The target is an archaeal HEPN domain-containing protein, or possibly one domain of it. Its site is a mostly helical surface where aromatic and aliphatic side chains are bordered by charged residues and loops.

Target sequence: MNKAKKEMEKEGKHRGLIKSKPDKKKAGEHIVKAEHYLKATLCLQQNEFSDLCASSLFYVIYQSLLAIAAKFGYESRNQTCTFALIETLIENKQIDLSIDTLKKIVDTQEKDGSSCINIREEYQYGTGLSLETSVYNNLLDLAKEVMEKAKTIIEID

Starting minibinder, 94 residues: SEIDGLKVILAFARAMRGDGKGDAKLIKDFVDKAKRVLKYFKRKYKELKKQDKSSKKVRRELKRSKRIIKVSKKTLKFLKKYDKEAEEVEAANN

Predicted complex (target, then binder):
Amino acid sequence: MNKAKKEMEKEGKHRGLIKSKPDKKKAGEHIVKAEHYLKATLCLQQNEFSDLCASSLFYVIYQSLLAIAAKFGYESRNQTCTFALIETLIENKQIDLSIDTLKKIVDTQEKDGSSCINIREEYQYGTGLSLETSVYNNLLDLAKEVMEKAKTIIEID
Amino acid sequence: SEIDGLKVILAFARAMRGDGKGDAKLIKDFVDKAKRVLKYFKRKYKELKKQDKSSKKVRRELKRSKRIIKVSKKTLKFLKKYDKEAEEVEAANN
């Protein structure tokens, strides 16, 4: 367990995760943002900005995770604490999201693995950069899956 | 179009500011993209100005390139500001 996770679980100081009241309205606002930026990603893909789509799809995923955090009364200050919270909720069976899906999201962020963030600078055509279509489709499917799961999770009373 | 893409990344960056937690790397990628678009169309505009302006196609491309340059410069000004803000937030969290 890294330093931020330890501090979240033991010390309770506000390094990266702040406990507050569960806030379904704020969770819904995060979903609205995720849906908006998914539509924006489709526009980027269609307008020769596909090299940014790996990054924008990760942001769609991340907003979906923040919606889950808000549902459970957490405000996250960094990505590591958000992932740690989601992992804890999965392990405690408080949300219906697979650990394998979370691992894909984390791998998507990391520079050393098949991260979507790392892919966006590997491809170049003549006058521009682009994201390989199979990679785009895989990331799009992951983002849709996570967003739809988050929508279900925040609606459960 | 490049104008639509530039508008989308600016709106995207502004929304991330509103959350108070922008991804510094994502905003930096937006800055880099806007820089590349600006550089490309500045070069294209310069080459088009050497061509015969009696051509309707040349006049249309000059106007389009000039507009993209203008939007790119404006977009980049805001994105650079947001990039600096995001770096400051990330440094404070480390």

None of these binders has been made or assayed, so all structures and effects on binding are predictions.

In the starting model, the binder's first helix lays Val8, Ile9 and Phe12 against a patch that includes target Tyr37, Ala40, Leu44 and Phe49. Its second helix covers target Leu52, Ser55 and Tyr59. Each variant carries one or more binder swaps and is compared with the baseline, the best design up to that point.

The variant p.Met16Tyr, in the first helix, underperforms in silico. Methionine rests against target Tyr59, whereas tyrosine finds no stable partner, perhaps because its rigid ring fits that space poorly. New contacts elsewhere, with target Tyr125 and Leu52, do not compensate.

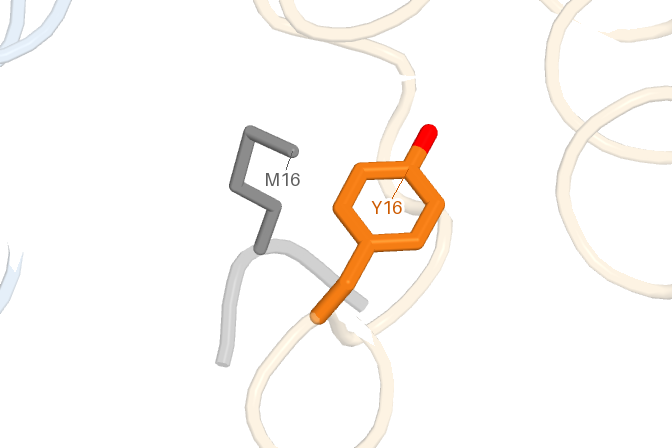
The p.Met16Tyr swap, with the old binder overlaid on the new pose, the old side chain gray and the new orange; target residues, otherwise blue, are too distant to appear. The close-ups each come from a single predicted structure, whose polar contacts are dashed; the text follows the consensus of the predictions, so the two can differ.

In the second helix, p.Leu26Lys underperforms by a wide margin in silico. Leucine lies against target Ser55 and Tyr59, and with lysine the binder cannot be placed reliably. The cost of partly burying a charge is a plausible cause.

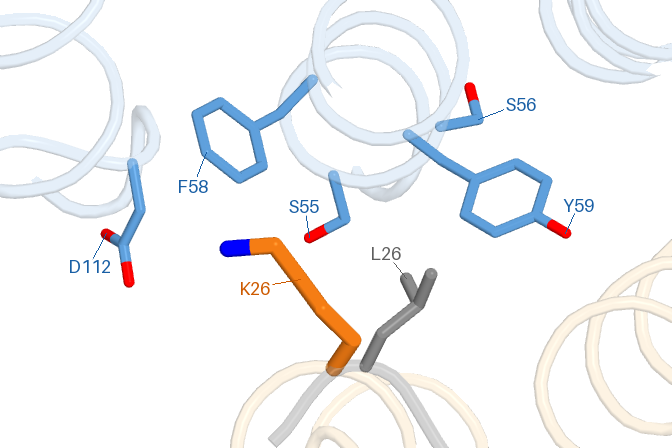
The p.Leu26Lys swap beside target Ser55, Phe58 and Tyr59.

Combining p.Gly5Met, p.Val8Tyr and p.Phe12Ile gives a variant that falls far below the baseline in silico. Binder Gly5 originally grazes target Leu44 and Phe49, Val8 meets target Ala40, Cys43 and Leu44, and Phe12 meets target Tyr37, Ser56 and Tyr59. No dependable pose remains. Crowding at positions 5 and 8 or loss of the ring at 12 could each be responsible.

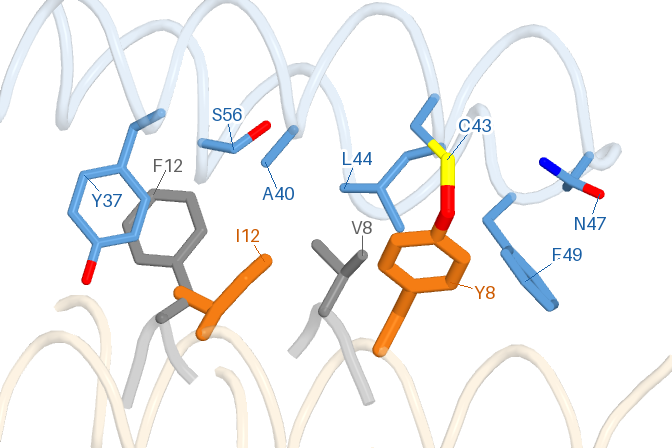
The p.Val8Tyr and p.Phe12Ile swaps near target Tyr37, Ala40, Cys43 and Leu44.

A variant carrying p.Gly5Ile, p.Leu6Arg and p.Val37Ala also underperforms heavily in silico. Binder Leu6 and Val37 both touch target Phe49 in the baseline, with Gly5 close by, while the variant's placement is uncertain. Together, the changes in size and charge may disrupt the nonpolar surroundings of that ring.

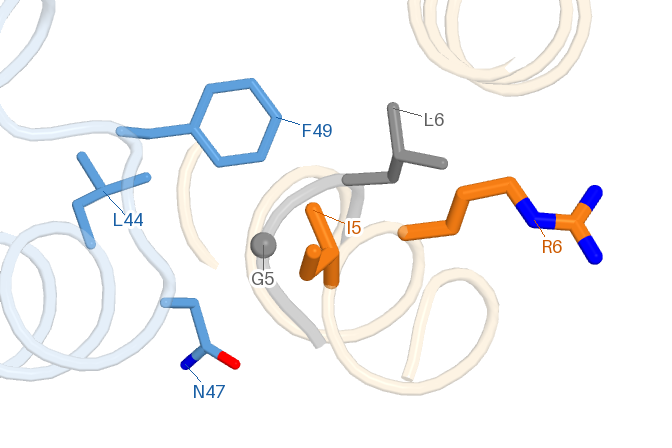
The p.Gly5Ile and p.Leu6Arg swaps with target Leu44, Asn47 and Phe49.

With p.Met16Leu, the design matches the baseline in silico. Leucine preserves the contact with target Tyr59 that tyrosine loses, suggesting that an aliphatic side chain suits this position. Methionine is retained.

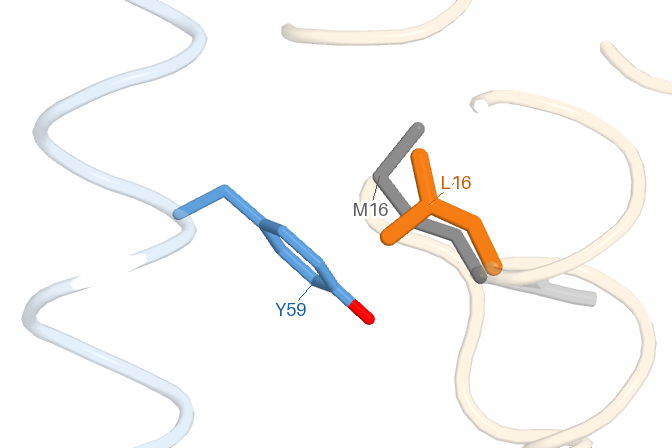
The p.Met16Leu swap next to target Tyr59.

Pairing p.Asp23Glu with p.Leu26Lys underperforms in silico. Binder Asp23 has no steady partner, but in a shifted pose Glu23 reaches target Tyr59. Binder Lys26 also touches that ring, though it lacks leucine's contact with target Ser55. The setback is smaller than with p.Leu26Lys alone, so glutamate may partly offset the lysine.

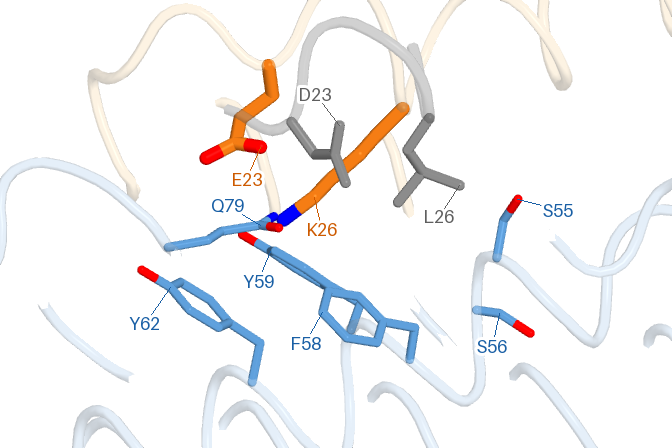
The p.Asp23Glu and p.Leu26Lys swaps with target Ser55, Tyr59 and Tyr62.

The first-helix swap p.Leu6Met makes little difference in silico and is not kept. Either side chain leans on target Phe49, consistent with some freedom in nonpolar shape here. Binder Glu2 also loses its proximity to the like-charged target Glu48, without evident net benefit.

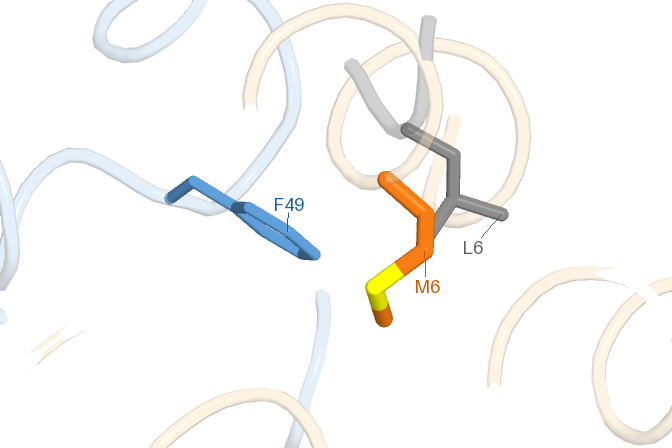
The p.Leu6Met swap beside target Phe49.

The charge reversal p.Asp29Lys, in the second helix, outperforms the baseline in silico. Aspartate forms a salt bridge with target Arg120 and a hydrogen bond with target Ser55. Lysine keeps the hydrogen bond but pairs with target Asp112, also bonding to its backbone. The pose shifts, and binder Lys25 gains a salt bridge to the same aspartate. Engaging this acidic loop residue probably explains the gain, and Lys29 joins the baseline.

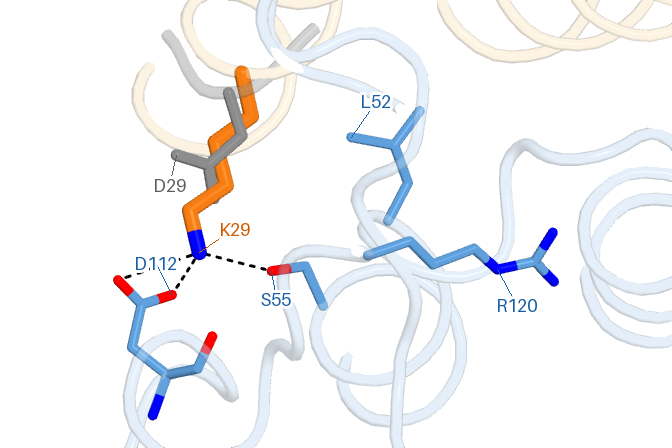
The p.Asp29Lys swap among target Ser55, Asp112 and Arg120.

Together, p.Gly5Gln, p.Ile9Met and p.Lys33His underperform severely in silico. In the baseline, binder Gly5 and Ile9 lie by target Phe49, while binder Lys33 runs along target Phe49 and Leu52 and pairs with Asp51. The variant yields no trustworthy pose. Histidine, shorter and mostly neutral, would be unlikely to keep that salt bridge, but its effect cannot be separated from the other swaps.

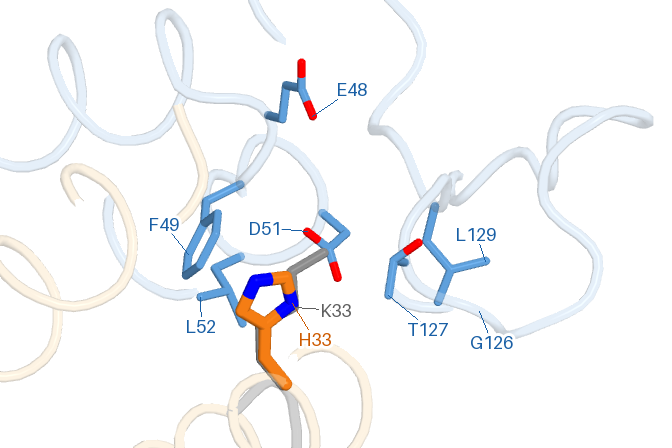
The p.Lys33His swap, overlaid on the earlier pose, with target Phe49, Asp51 and Leu52.

In the first helix, p.Glu2Val with p.Ala15Leu outperforms in silico, and both are carried forward. Valine removes a negative charge near target Glu48 and touches target Tyr125. Leucine extends alanine's contact with target Tyr37 to the neighboring His36. Reduced repulsion, fuller packing or both may contribute, even though binder Phe12 loses contact with target Tyr59, and binder Val37 with target Phe49.

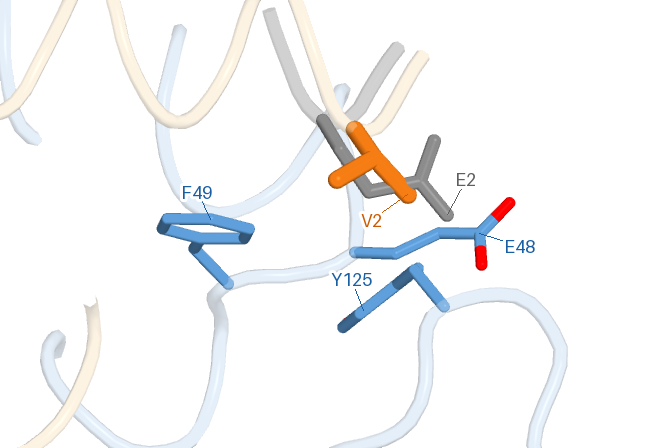
The p.Glu2Val swap with target Glu48, Phe49 and Tyr125.

Adding a hydroxyl through p.Phe41Tyr leaves the design about level in silico. Phenylalanine, in the second helix, touches target Tyr125, whereas tyrosine has no lasting contact. Binder Val2 also leaves that ring, and binder Lys25 loses its bridge to target Asp112, so these contacts appear dispensable. Phenylalanine stays.

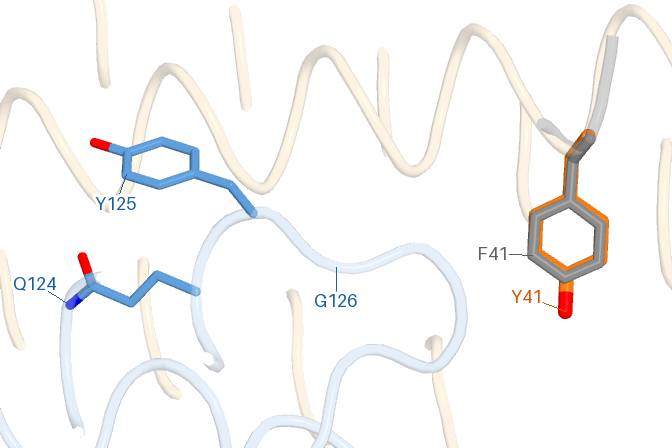
The p.Phe41Tyr swap near target Gln124, Tyr125 and Gly126.

The variant p.Leu26Phe underperforms in silico. The ring retains leucine's contacts with target Ser55 and Tyr59 and adds target Phe58, so the contacts alone do not explain the result. Considered alongside lysine, it suggests that this position prefers a moderately sized nonpolar side chain.

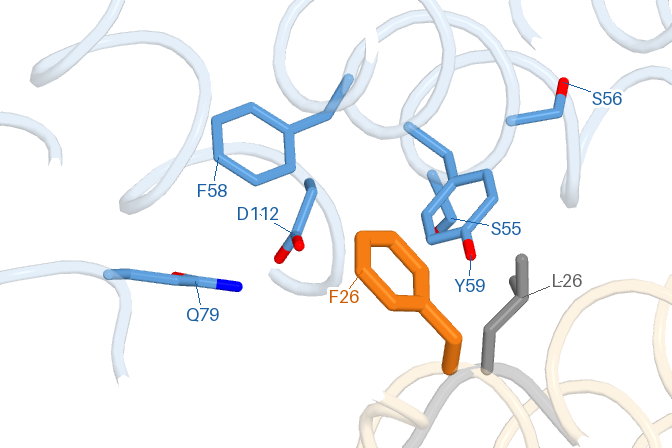
The p.Leu26Phe swap with target Ser55, Phe58 and Tyr59.

With p.Phe12Leu, the design underperforms the baseline in silico. Phenylalanine spans target Tyr37, Ala40, Leu44 and Ser56, whereas leucine reaches only Tyr37 and Ala40. The smaller side chain probably underfills this patch. Binder Val2 and Phe41 also lose touch with target Tyr125.

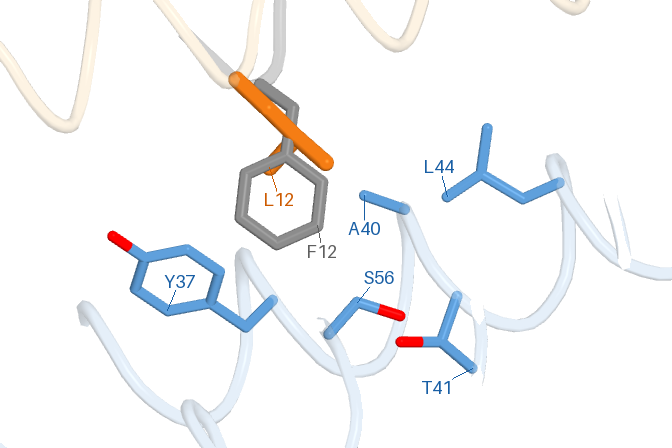
The p.Phe12Leu swap among target Tyr37, Ala40, Leu44 and Ser56.

The combination of p.Asp4Leu, p.Lys21His and p.Asp23Gly outperforms by a large margin in silico and becomes the baseline. In the loop between the binder's first two helices, Lys21 forms a salt bridge with target Glu75. Histidine instead nestles among target Tyr62, Leu66, Ser76, Arg77 and Asn78, hydrogen bonding to Tyr62 and to the backbone of Ser76 and Asn78.

Binder Leu4 touches target Asn47 as aspartate does, while Gly23 gives up most of its predecessor's contact with target Tyr59. The backbone of binder Leu15 and Met16 gains hydrogen bonds to target Tyr37. The histidine network is an attractive explanation, with glycine perhaps helping the loop settle, but no variant isolates any of these swaps.

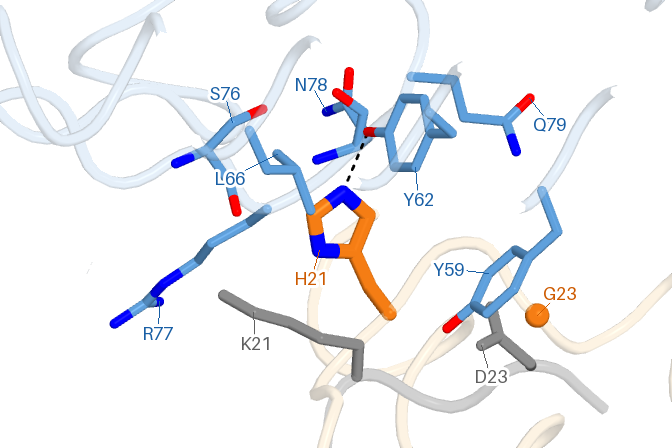
The p.Lys21His and p.Asp23Gly swaps with target Tyr59, Tyr62, Ser76 and Asn78.

The second-helix swap p.Phe30Glu underperforms sharply in silico. Phenylalanine covers target Leu52, and with glutamate the model finds no convincing arrangement. A carboxylate facing leucine would likely shed water without gaining a polar partner.

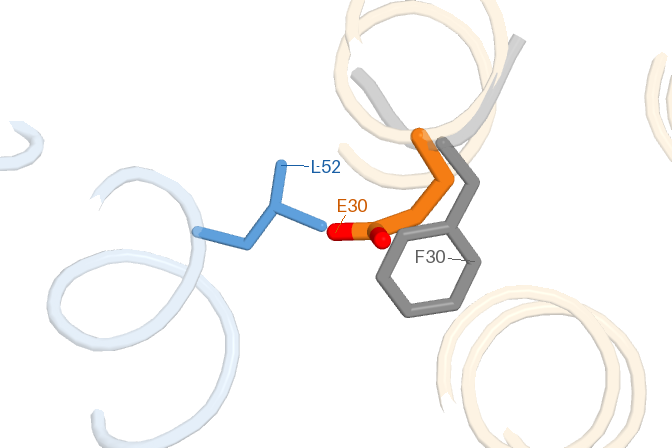
The p.Phe30Glu swap, overlaid on the earlier pose, beside target Leu52.

The best design overall carries p.Glu2Val, p.Asp4Leu, p.Ala15Leu, p.Lys21His, p.Asp23Gly and p.Asp29Lys. It far outperforms the starting design in silico, and its interface is predicted with confidence.

Final sequence: SVILGLKVILAFARLMRGDGHGGAKLIKKFVDKAKRVLKYFKRKYKELKKQDKSSKKVRRELKRSKRIIKVSKKTLKFLKKYDKEAEEVEAANN

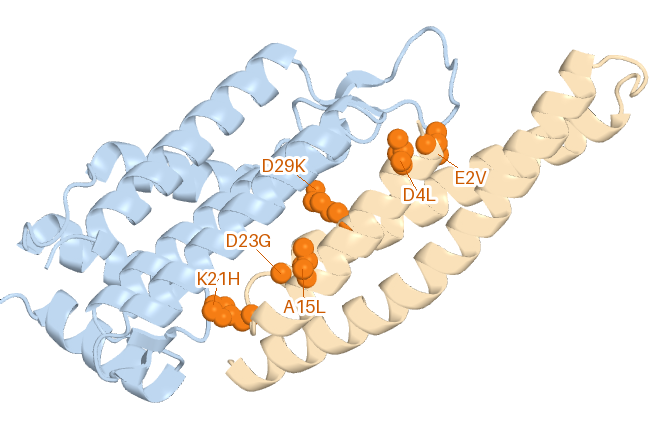
The final complex, with the target pale blue, the binder pale orange and side chains that differ from the start as orange spheres.

For this target, the predictions favor a nonpolar core: binder Phe12 against target Tyr37 and Ala40, Leu26 against target Ser55 and Tyr59, and Phe30 against target Leu52. Binder Val8 and Ile9 extend this core over target Leu44, while positions 6 and 16 accept either leucine or methionine. At the edge, lysine at binder position 29 is preferred to aspartate and pairs with target Asp112. The best design also retains salt bridges from binder Lys33 to target Asp51 and from binder Asp19 to target Lys33. Binder Val2 with Leu15, and Leu4 with Gly23 and the hydrogen-bonding His21, are supported only as groups.

The predictions argue against lysine or phenylalanine at binder position 26, glutamate at 30, leucine at 12 and tyrosine at 16. Every variant that enlarges Gly5 also fares poorly, although each carries other swaps. Overall, they favor nonpolar side chains sized to the core, with charges placed around it near opposite charges on the target.